# Shaping a minibinder against PrtN

An arginine, long and positively charged, sits in a loop of the pyocin activator protein PrtN from Alteromonadales. That loop, with nearby strands and helices, forms the site for an 89-residue helical minibinder. All structures and binding effects here are model predictions, not experimental findings.

Target: MNTNFALLARFETPIINLKDVCQEFFGISVKTAMQKIKGQDFPVPTFRLANSERSPVFIKVEDLAVYIDKQYQIASKEWQTVHMA

Starting binder: MSESEEEFLRRALAVELLKASREDLAEMEAEIRRMARRGKYEEIREYVASYEELLREYREILRELGVGEAFERRYSRFQRYLEEVLREQ

This is the structural model for those sequences.
């Protein structure tokens, strides 16, 4: 199953609020994610629709899917190194 | 005919931003309730003031996205709650 299609089926939107997915997909709190964004260390693009520091931060489901696939490829390669060598 | 990708995205942004505004207003109400139970009414005023810029931006952007009436209905409920709480100090 395509990761982008699976995420779209789950979220039913191409745009998601970062606070709703930080822990599950990135293993960090919203506060930590915001610090990483400020430091240019967050692994997917983010955007706001407003200028306030309190405004919500969004990501595209498409970019989350790319991130998941990248993490899988890294993990799969490490697994293969140990188990297939 | 399928919708244009731009209209689909605009609708998704409207839905997600409206949802975020509702979540913020509900959280504000919960915090205001906690502060009122402790008699912290000046803190309530400062707390609400700290959100004024965000709430103004929500109003502007949600109106532009075509869901301004939904925002205003929820915001009016928040305003009535706040007024009731402050009347009790």
């Amino acid at each position: 199953m395509n990761t982008n299609f699976a995420l779209l089926a789950r979220f039913e939107t191409p745009i998601i609020n970062l606070k709703d997915v930080c822990q599950e997909f990135f293993g960090i709190s919203v506060k930590t994610a915001m610090q990483k964004i400020k430091g240019q260390d967050f692994p997917v693009p983010t955007f706001r629709l407003a200028n306030s520091e309190r405004s919500p931060v969004f990501i595209k489901v498409e970019d989350l899917a790319v991130y998941i696939d990248k993490q899988y490829q890294i993990a799969s390669k490490e697994w293969q190194t140990v188990h297939m060598a | 005919m399928s919708e244009s990708e731009e209209e689909f995205l605009r609708r998704a942004l409207a839905v997600e931003l409206l949802k975020a505004s509702r979540e913020d207003l509900a959280e504000m109400e919960a915090e205001i309730r906690r502060m009122a139970r402790r008699g912290k009414y000046e803190e309530i005023r400062e707390y609400v003031a700290s959100y004024e810029e965000l709430l103004r931006e929500y109003r502007e952007i949600l109106r532009e996205l075509g869901v301004g009436e939904a925002f205003e209905r929820r915001y009016s409920r928040f305003q009535r709650y706040l007024e009731e709480v402050l009347r009790e100090q």

Every replacement is in the binder, and each mutant is compared with the baseline, the best design so far.

## Mutant 1

How should we classify Glu16→Ala, Ala20→Gly and Tyr47→Glu together: enhancing, neutral or detrimental? Severely detrimental, by prediction.

In the baseline's first helix, Glu16 lies against target Thr13, Ile15 and Phe58, and Ala20 against target Pro56. Tyr47, in the second helix, has no lasting contact. The mutant cannot be placed reliably on the target, and no single replacement can take the blame.

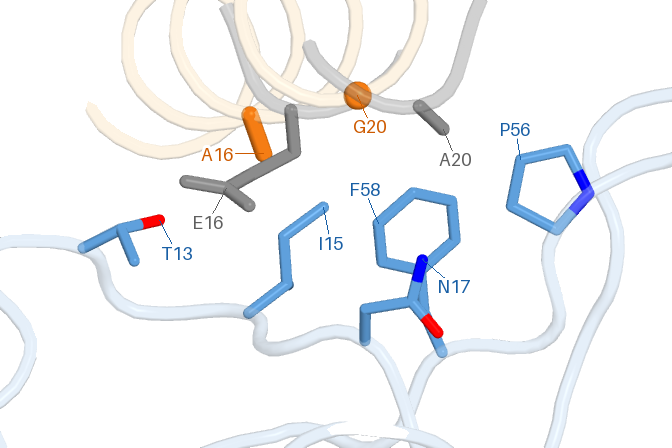
Glu16→Ala and Ala20→Gly near target Thr13, Ile15, Pro56 and Phe58, with old side chains gray, new ones orange and target residues blue. Each close-up shows one of several predicted models, with close polar atoms joined by dashes; the text counts only contacts that most of the models share.

## Mutant 2

With Glu27→Asp, Leu54→Val and Glu88→Met, would the binder hold on more firmly? No, far less firmly, the model predicts.

Only Leu54, in the second helix, is in steady contact, covering target Ser52, Arg54 and Ser55. Shortening it is a tempting explanation, but three things change at once, and no trustworthy complex emerges to inspect.

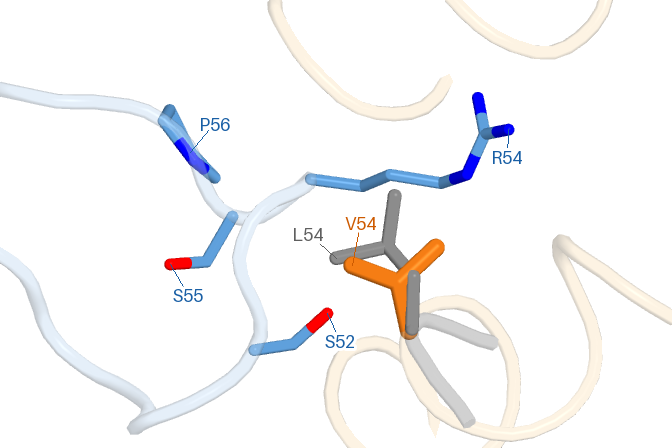
Leu54→Val beside target Ser52, Arg54, Ser55 and Pro56.

## Mutant 3

Before Asp24→Thr goes on an order sheet, does it hurt binding? Yes, predicted binding suffers.

Neither side chain at this first-helix position stays in touch with the target, so contacts do not explain the loss. The starting design remains the baseline.

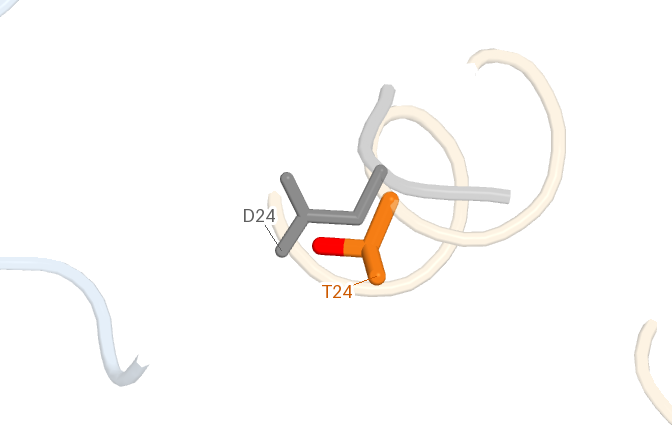
Asp24→Thr, with no target residue near enough to draw.

## Mutant 4

Is Phe8→His a weaker or stronger partner for the target? Apparently neither, in the model.

Phe8, early in the first helix, rests on target Pro14. The smaller, more polar histidine only grazes that proline, at no evident cost. The baseline keeps phenylalanine.

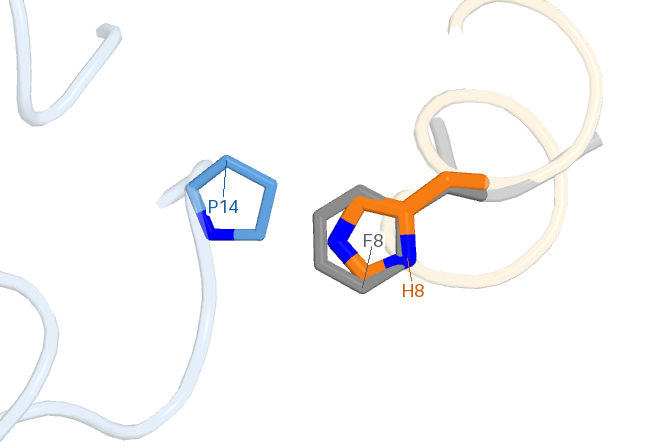
Phe8→His beside target Pro14.

## Mutant 5

Do Leu9→Tyr, Ala12→Leu and Ser50→Gln reduce affinity? Yes, computed affinity falls steeply.

Leu9 meets target Ile15, Ala12 meets target Pro14, and Ser50 hydrogen-bonds to target Arg54. All three grow larger, and the model finds no convincing bound arrangement. Crowding is plausible, though we cannot say where.

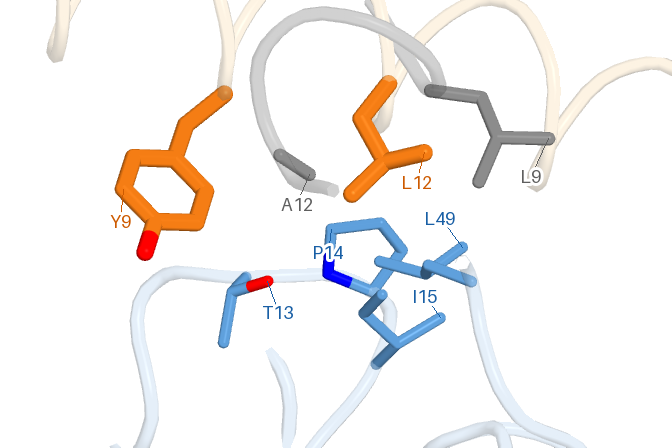
Ala12→Leu and Leu9→Tyr near target Thr13, Pro14, Ile15 and Leu49.

## Mutant 6

Is Phe8→Tyr expected to enhance or reduce affinity? It is expected to enhance it.

Tyrosine rests on target Pro14 just as phenylalanine does, and aromatic faces generally pair well with proline rings. No new hydrogen bond to the target appears, so the contacts leave the gain unexplained. Tyr8 enters the baseline.

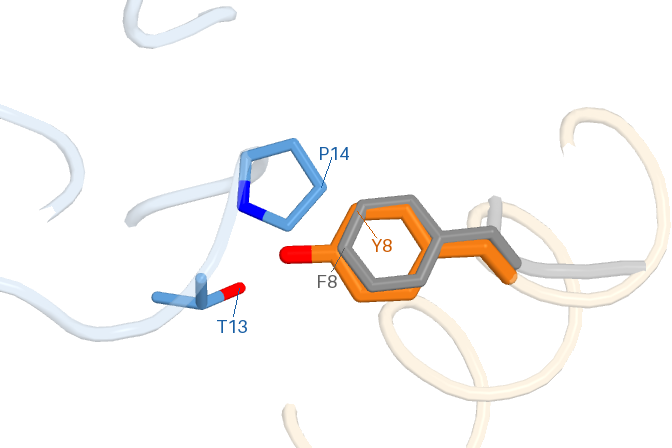
Phe8→Tyr beside target Thr13 and Pro14.

## Mutant 7

Is Glu16→Ala alone enhancing, neutral or detrimental? Neutral, by prediction.

Alanine still reaches target Ile15 and Phe58 but gives up Thr13. Elsewhere, binder Leu17 loses target Pro56, while binder Lys19 gains a salt bridge with target Asp20. These shifts may offset one another, and the glutamate looks dispensable. The baseline stands.

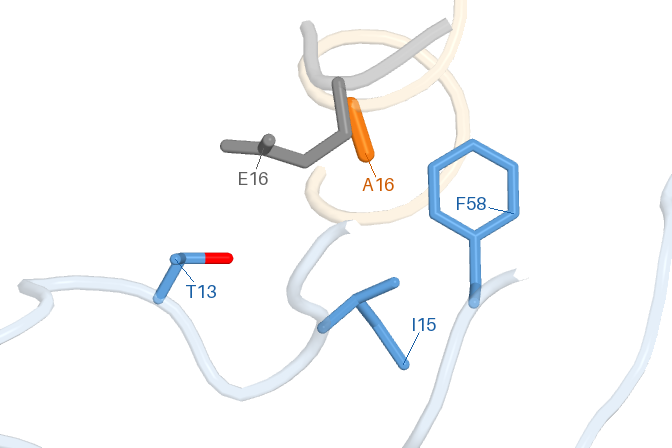
Glu16→Ala beside target Thr13, Ile15 and Phe58.

## Mutant 8

Would Ala20→Gly alone give a firmer hold? No, the predicted hold is far weaker.

Alanine's methyl group sits against target Pro56, and without it the model cannot settle on a complex. Glycine probably costs twice, removing a nonpolar contact and loosening the helix. This replacement could be enough to explain mutant 1.

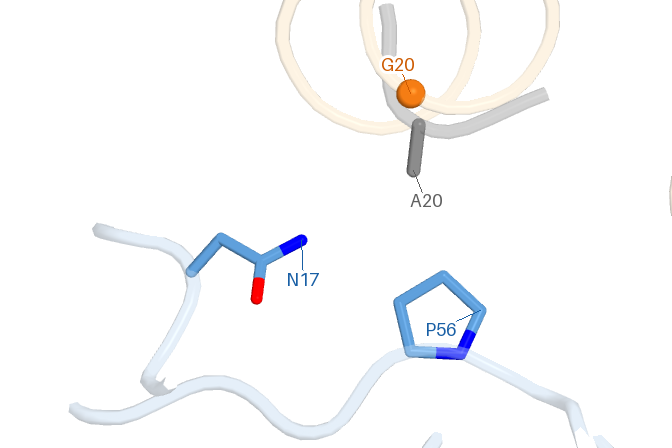
Ala20→Gly beside target Asn17 and Pro56.

## Mutant 9

Before ordering Leu17→Tyr, Glu23→Asp and Leu54→Val, should we expect binding to suffer? No, the combination is predicted to help.

Tyr17 covers target Leu49, Pro56 and Phe58 as leucine does, but with a broad ring well suited to that nonpolar patch. Asp23 keeps the salt bridge to target Lys19 and remains near the like-charged target Asp20. Val54 retains only target Arg54.

Neighbors shift too. Binder Leu13 gains target Phe58, and binder Glu16 loses target Ile15. Binder Glu57 gives up target Asn51 but adds hydrogen bonds to target Ser52 and Ser55, perhaps using room the valine frees. No replacement earns the credit alone, and all three join the baseline. Valine, also present in mutant 2, is evidently acceptable in this company.

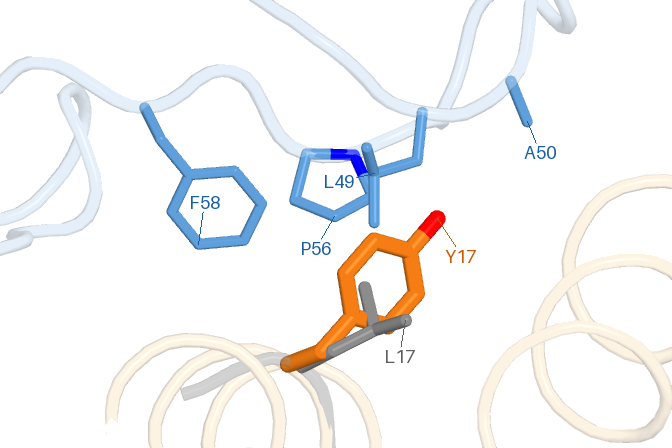
Leu17→Tyr beside target Leu49, Ala50, Pro56 and Phe58.

## Mutant 10

Does Glu88→Met make a weaker or stronger partner? Neither, as far as the model can tell.

This position ends the third helix, and neither residue engages the target steadily, which fits the lack of effect. Glu88 stays.

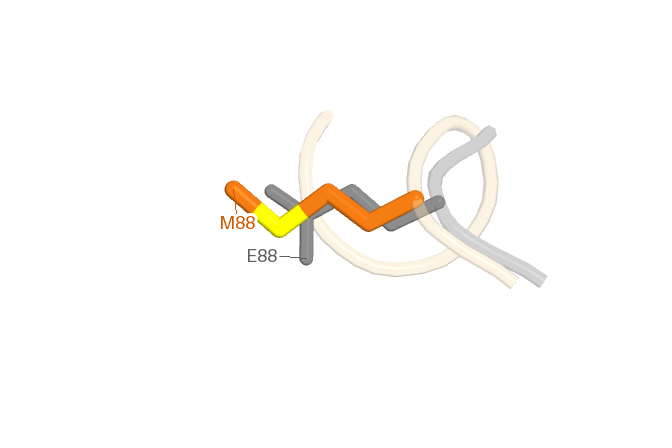
Glu88→Met, with no target residue near enough to draw.

## Mutant 11

Does Ala20→Gly reduce affinity now that Tyr17 is present? Yes, predicted affinity drops sharply.

Ala20 still meets target Pro56 in the baseline, and glycine again leaves no reliable complex. The neighboring tyrosine touches the same proline but apparently cannot compensate.

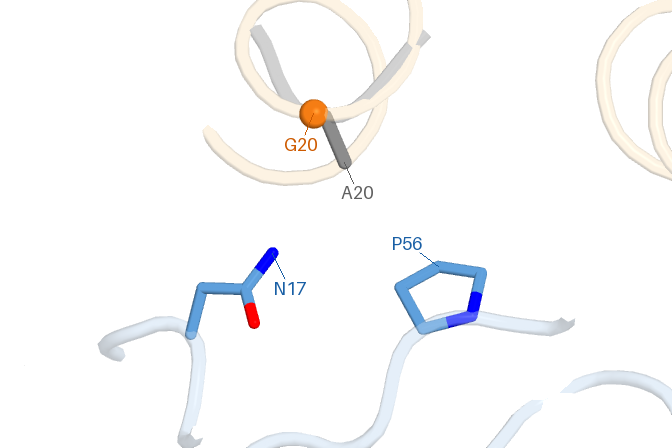
Ala20→Gly, laid onto the earlier design's pose, beside target Asn17 and Pro56.

## Mutant 12

Are Glu16→Ala, Ala20→Gly and Glu57→Asp expected to enhance or reduce affinity? They are expected to reduce it greatly.

Glu16 now touches only target Thr13, Ala20 meets target Pro56, and Glu57 hydrogen-bonds to target Ser52 and Ser55. The mutant's placement is uncertain. A shorter aspartate might miss the serines, but Gly20 alone is so damaging that we cannot judge it.

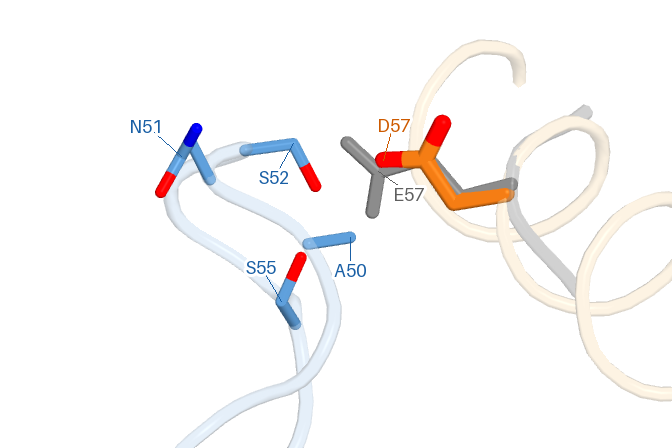
Glu57→Asp, laid onto the earlier design's pose, near target Ala50, Asn51, Ser52 and Ser55.

## Mutant 13

Where do Ala20→Gly, Asp24→Thr and Tyr47→Glu fall: enhancing, neutral or detrimental? Heavily detrimental, by computation.

In the baseline, Asp24 just brushes target Arg54, and Tyr47 has no steady target partner. No dependable complex is found for the mutant. Losing the methyl against target Pro56 probably suffices, though Thr24 was also unfavorable earlier.

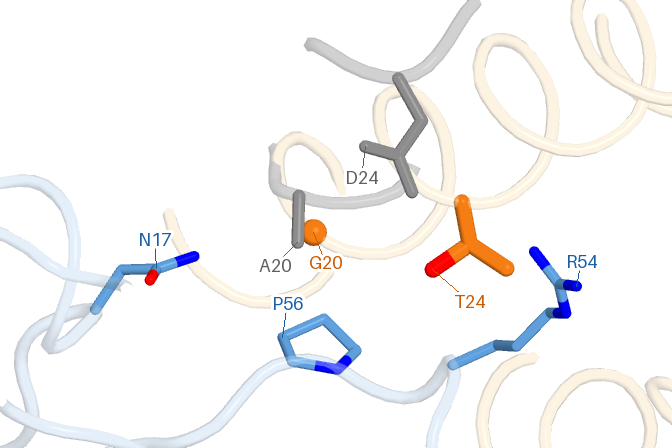
Ala20→Gly and Asp24→Thr near target Asn17, Arg54 and Pro56.

## Mutant 14

With Tyr17→Arg, would the binder grip more firmly? No, much less firmly, according to the prediction.

Tyrosine lies across target Leu49, Pro56 and Phe58, whereas arginine yields no credible docking. Leucine also fits here, so the likely trouble is burying a charge against a water-avoiding surface. Tyr17 stays.

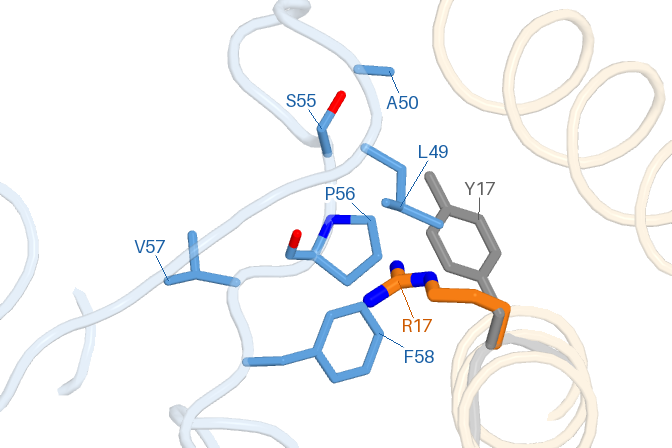
Tyr17→Arg, laid onto the earlier design's pose, near target Leu49, Pro56 and Phe58.

## Mutant 15

Would an order for Arg22→Ile, Glu27→Asp and Gln79→Met come at a cost to binding? No, the set is predicted to be essentially neutral.

These positions, in the first and third helices, make no lasting target contact before or after. The baseline is unchanged. Each replacement in mutant 2 has now been tolerated in another setting, a reminder that combination and background can matter.

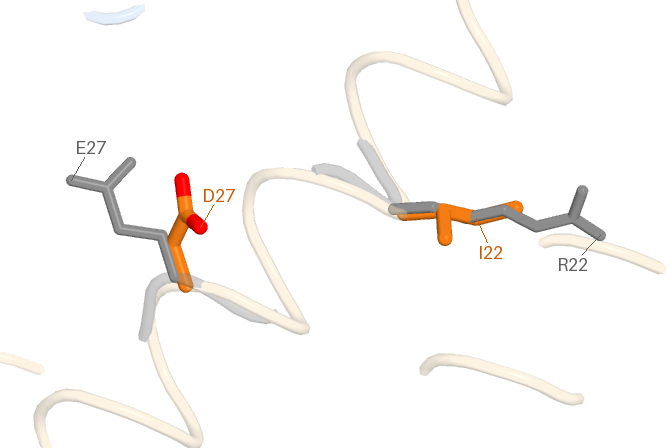
Glu27→Asp and Arg22→Ile, with no target residue near enough to draw.

## Mutant 16

Do Leu9→Met, Glu16→Trp and Val54→Leu make a weaker or stronger partner? A far weaker one, it appears from the model.

In the baseline, Leu9 meets target Pro14, Glu16 target Thr13, and Val54 target Arg54. The mutant has no well-defined bound position. Bulky tryptophan may crowd a spot that accepts glutamate or alanine, but its effect is not isolated.

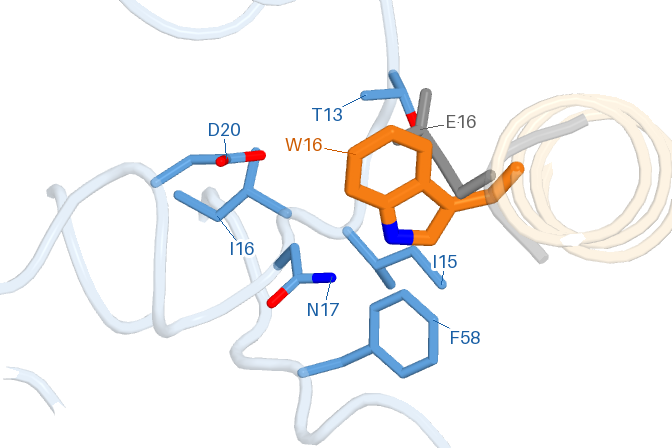
Glu16→Trp near target Thr13, Ile15, Asn17, Asp20 and Phe58.

## Mutant 17

Does Glu57→Lys reduce affinity? Yes, modelled affinity falls a long way.

From the second helix, Glu57 rests against target Ala50 and Ser52 and hydrogen-bonds to Ser52, including its backbone, and to Ser55. Lysine leaves no reliable complex. Its amine cannot accept hydrogen bonds as a carboxylate does, and its positive charge may be unwelcome near target Arg54.

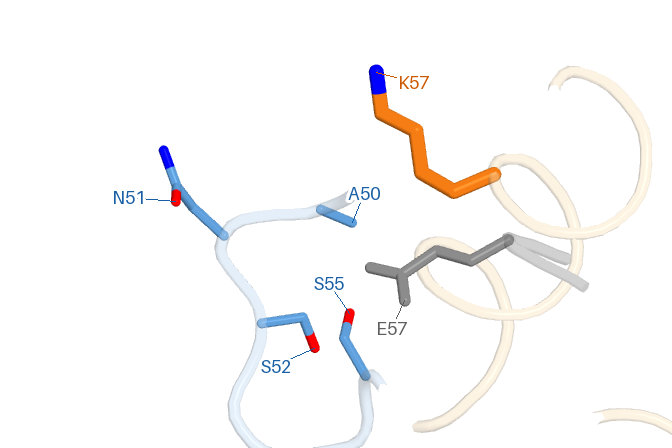
Glu57→Lys near target Ala50, Asn51, Ser52 and Ser55.

## What does PrtN want from a binder?

The best design is mutant 9, carrying Phe8→Tyr, Leu17→Tyr, Glu23→Asp and Leu54→Val. It is predicted to bind far better than the start, with a confidently modelled interface.

Final binder: MSESEEEYLRRALAVEYLKASRDDLAEMEAEIRRMARRGKYEEIREYVASYEEVLREYREILRELGVGEAFERRYSRFQRYLEEVLREQ

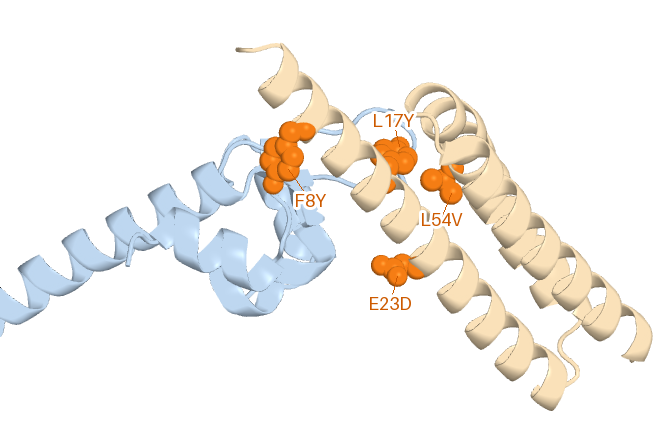
The whole final complex, with the target pale blue, the binder pale orange and side chains that differ from the start as orange spheres.

Along the first helix, the predictions favor mostly nonpolar contact. Tyr8, Leu9 and Ala12 gather on target Pro14, while Leu13 covers target Ile15, Phe47, Leu49 and Phe58. Position 17 suits a large uncharged side chain over target Leu49, Pro56 and Phe58, and position 20 needs its alanine against that proline. An acid at 23 pairs with target Lys19.

Along the second helix, they favor hydrogen-bonding partners for the target's loop: Ser50 and Tyr51 for target Arg54, and above all Glu57 for target Ser52 and Ser55. Val54, Tyr58 and Ile61 add nonpolar contact around them.

The predictions weigh strongly against Gly20, Arg17 and Lys57, and less heavily against Thr24. Added bulk at 9, 12, 16 or 50 is suspect, though it is tested only in combinations. The replacements at 22, 27, 79 and 88, which have no steady target contact, offer no predicted gain.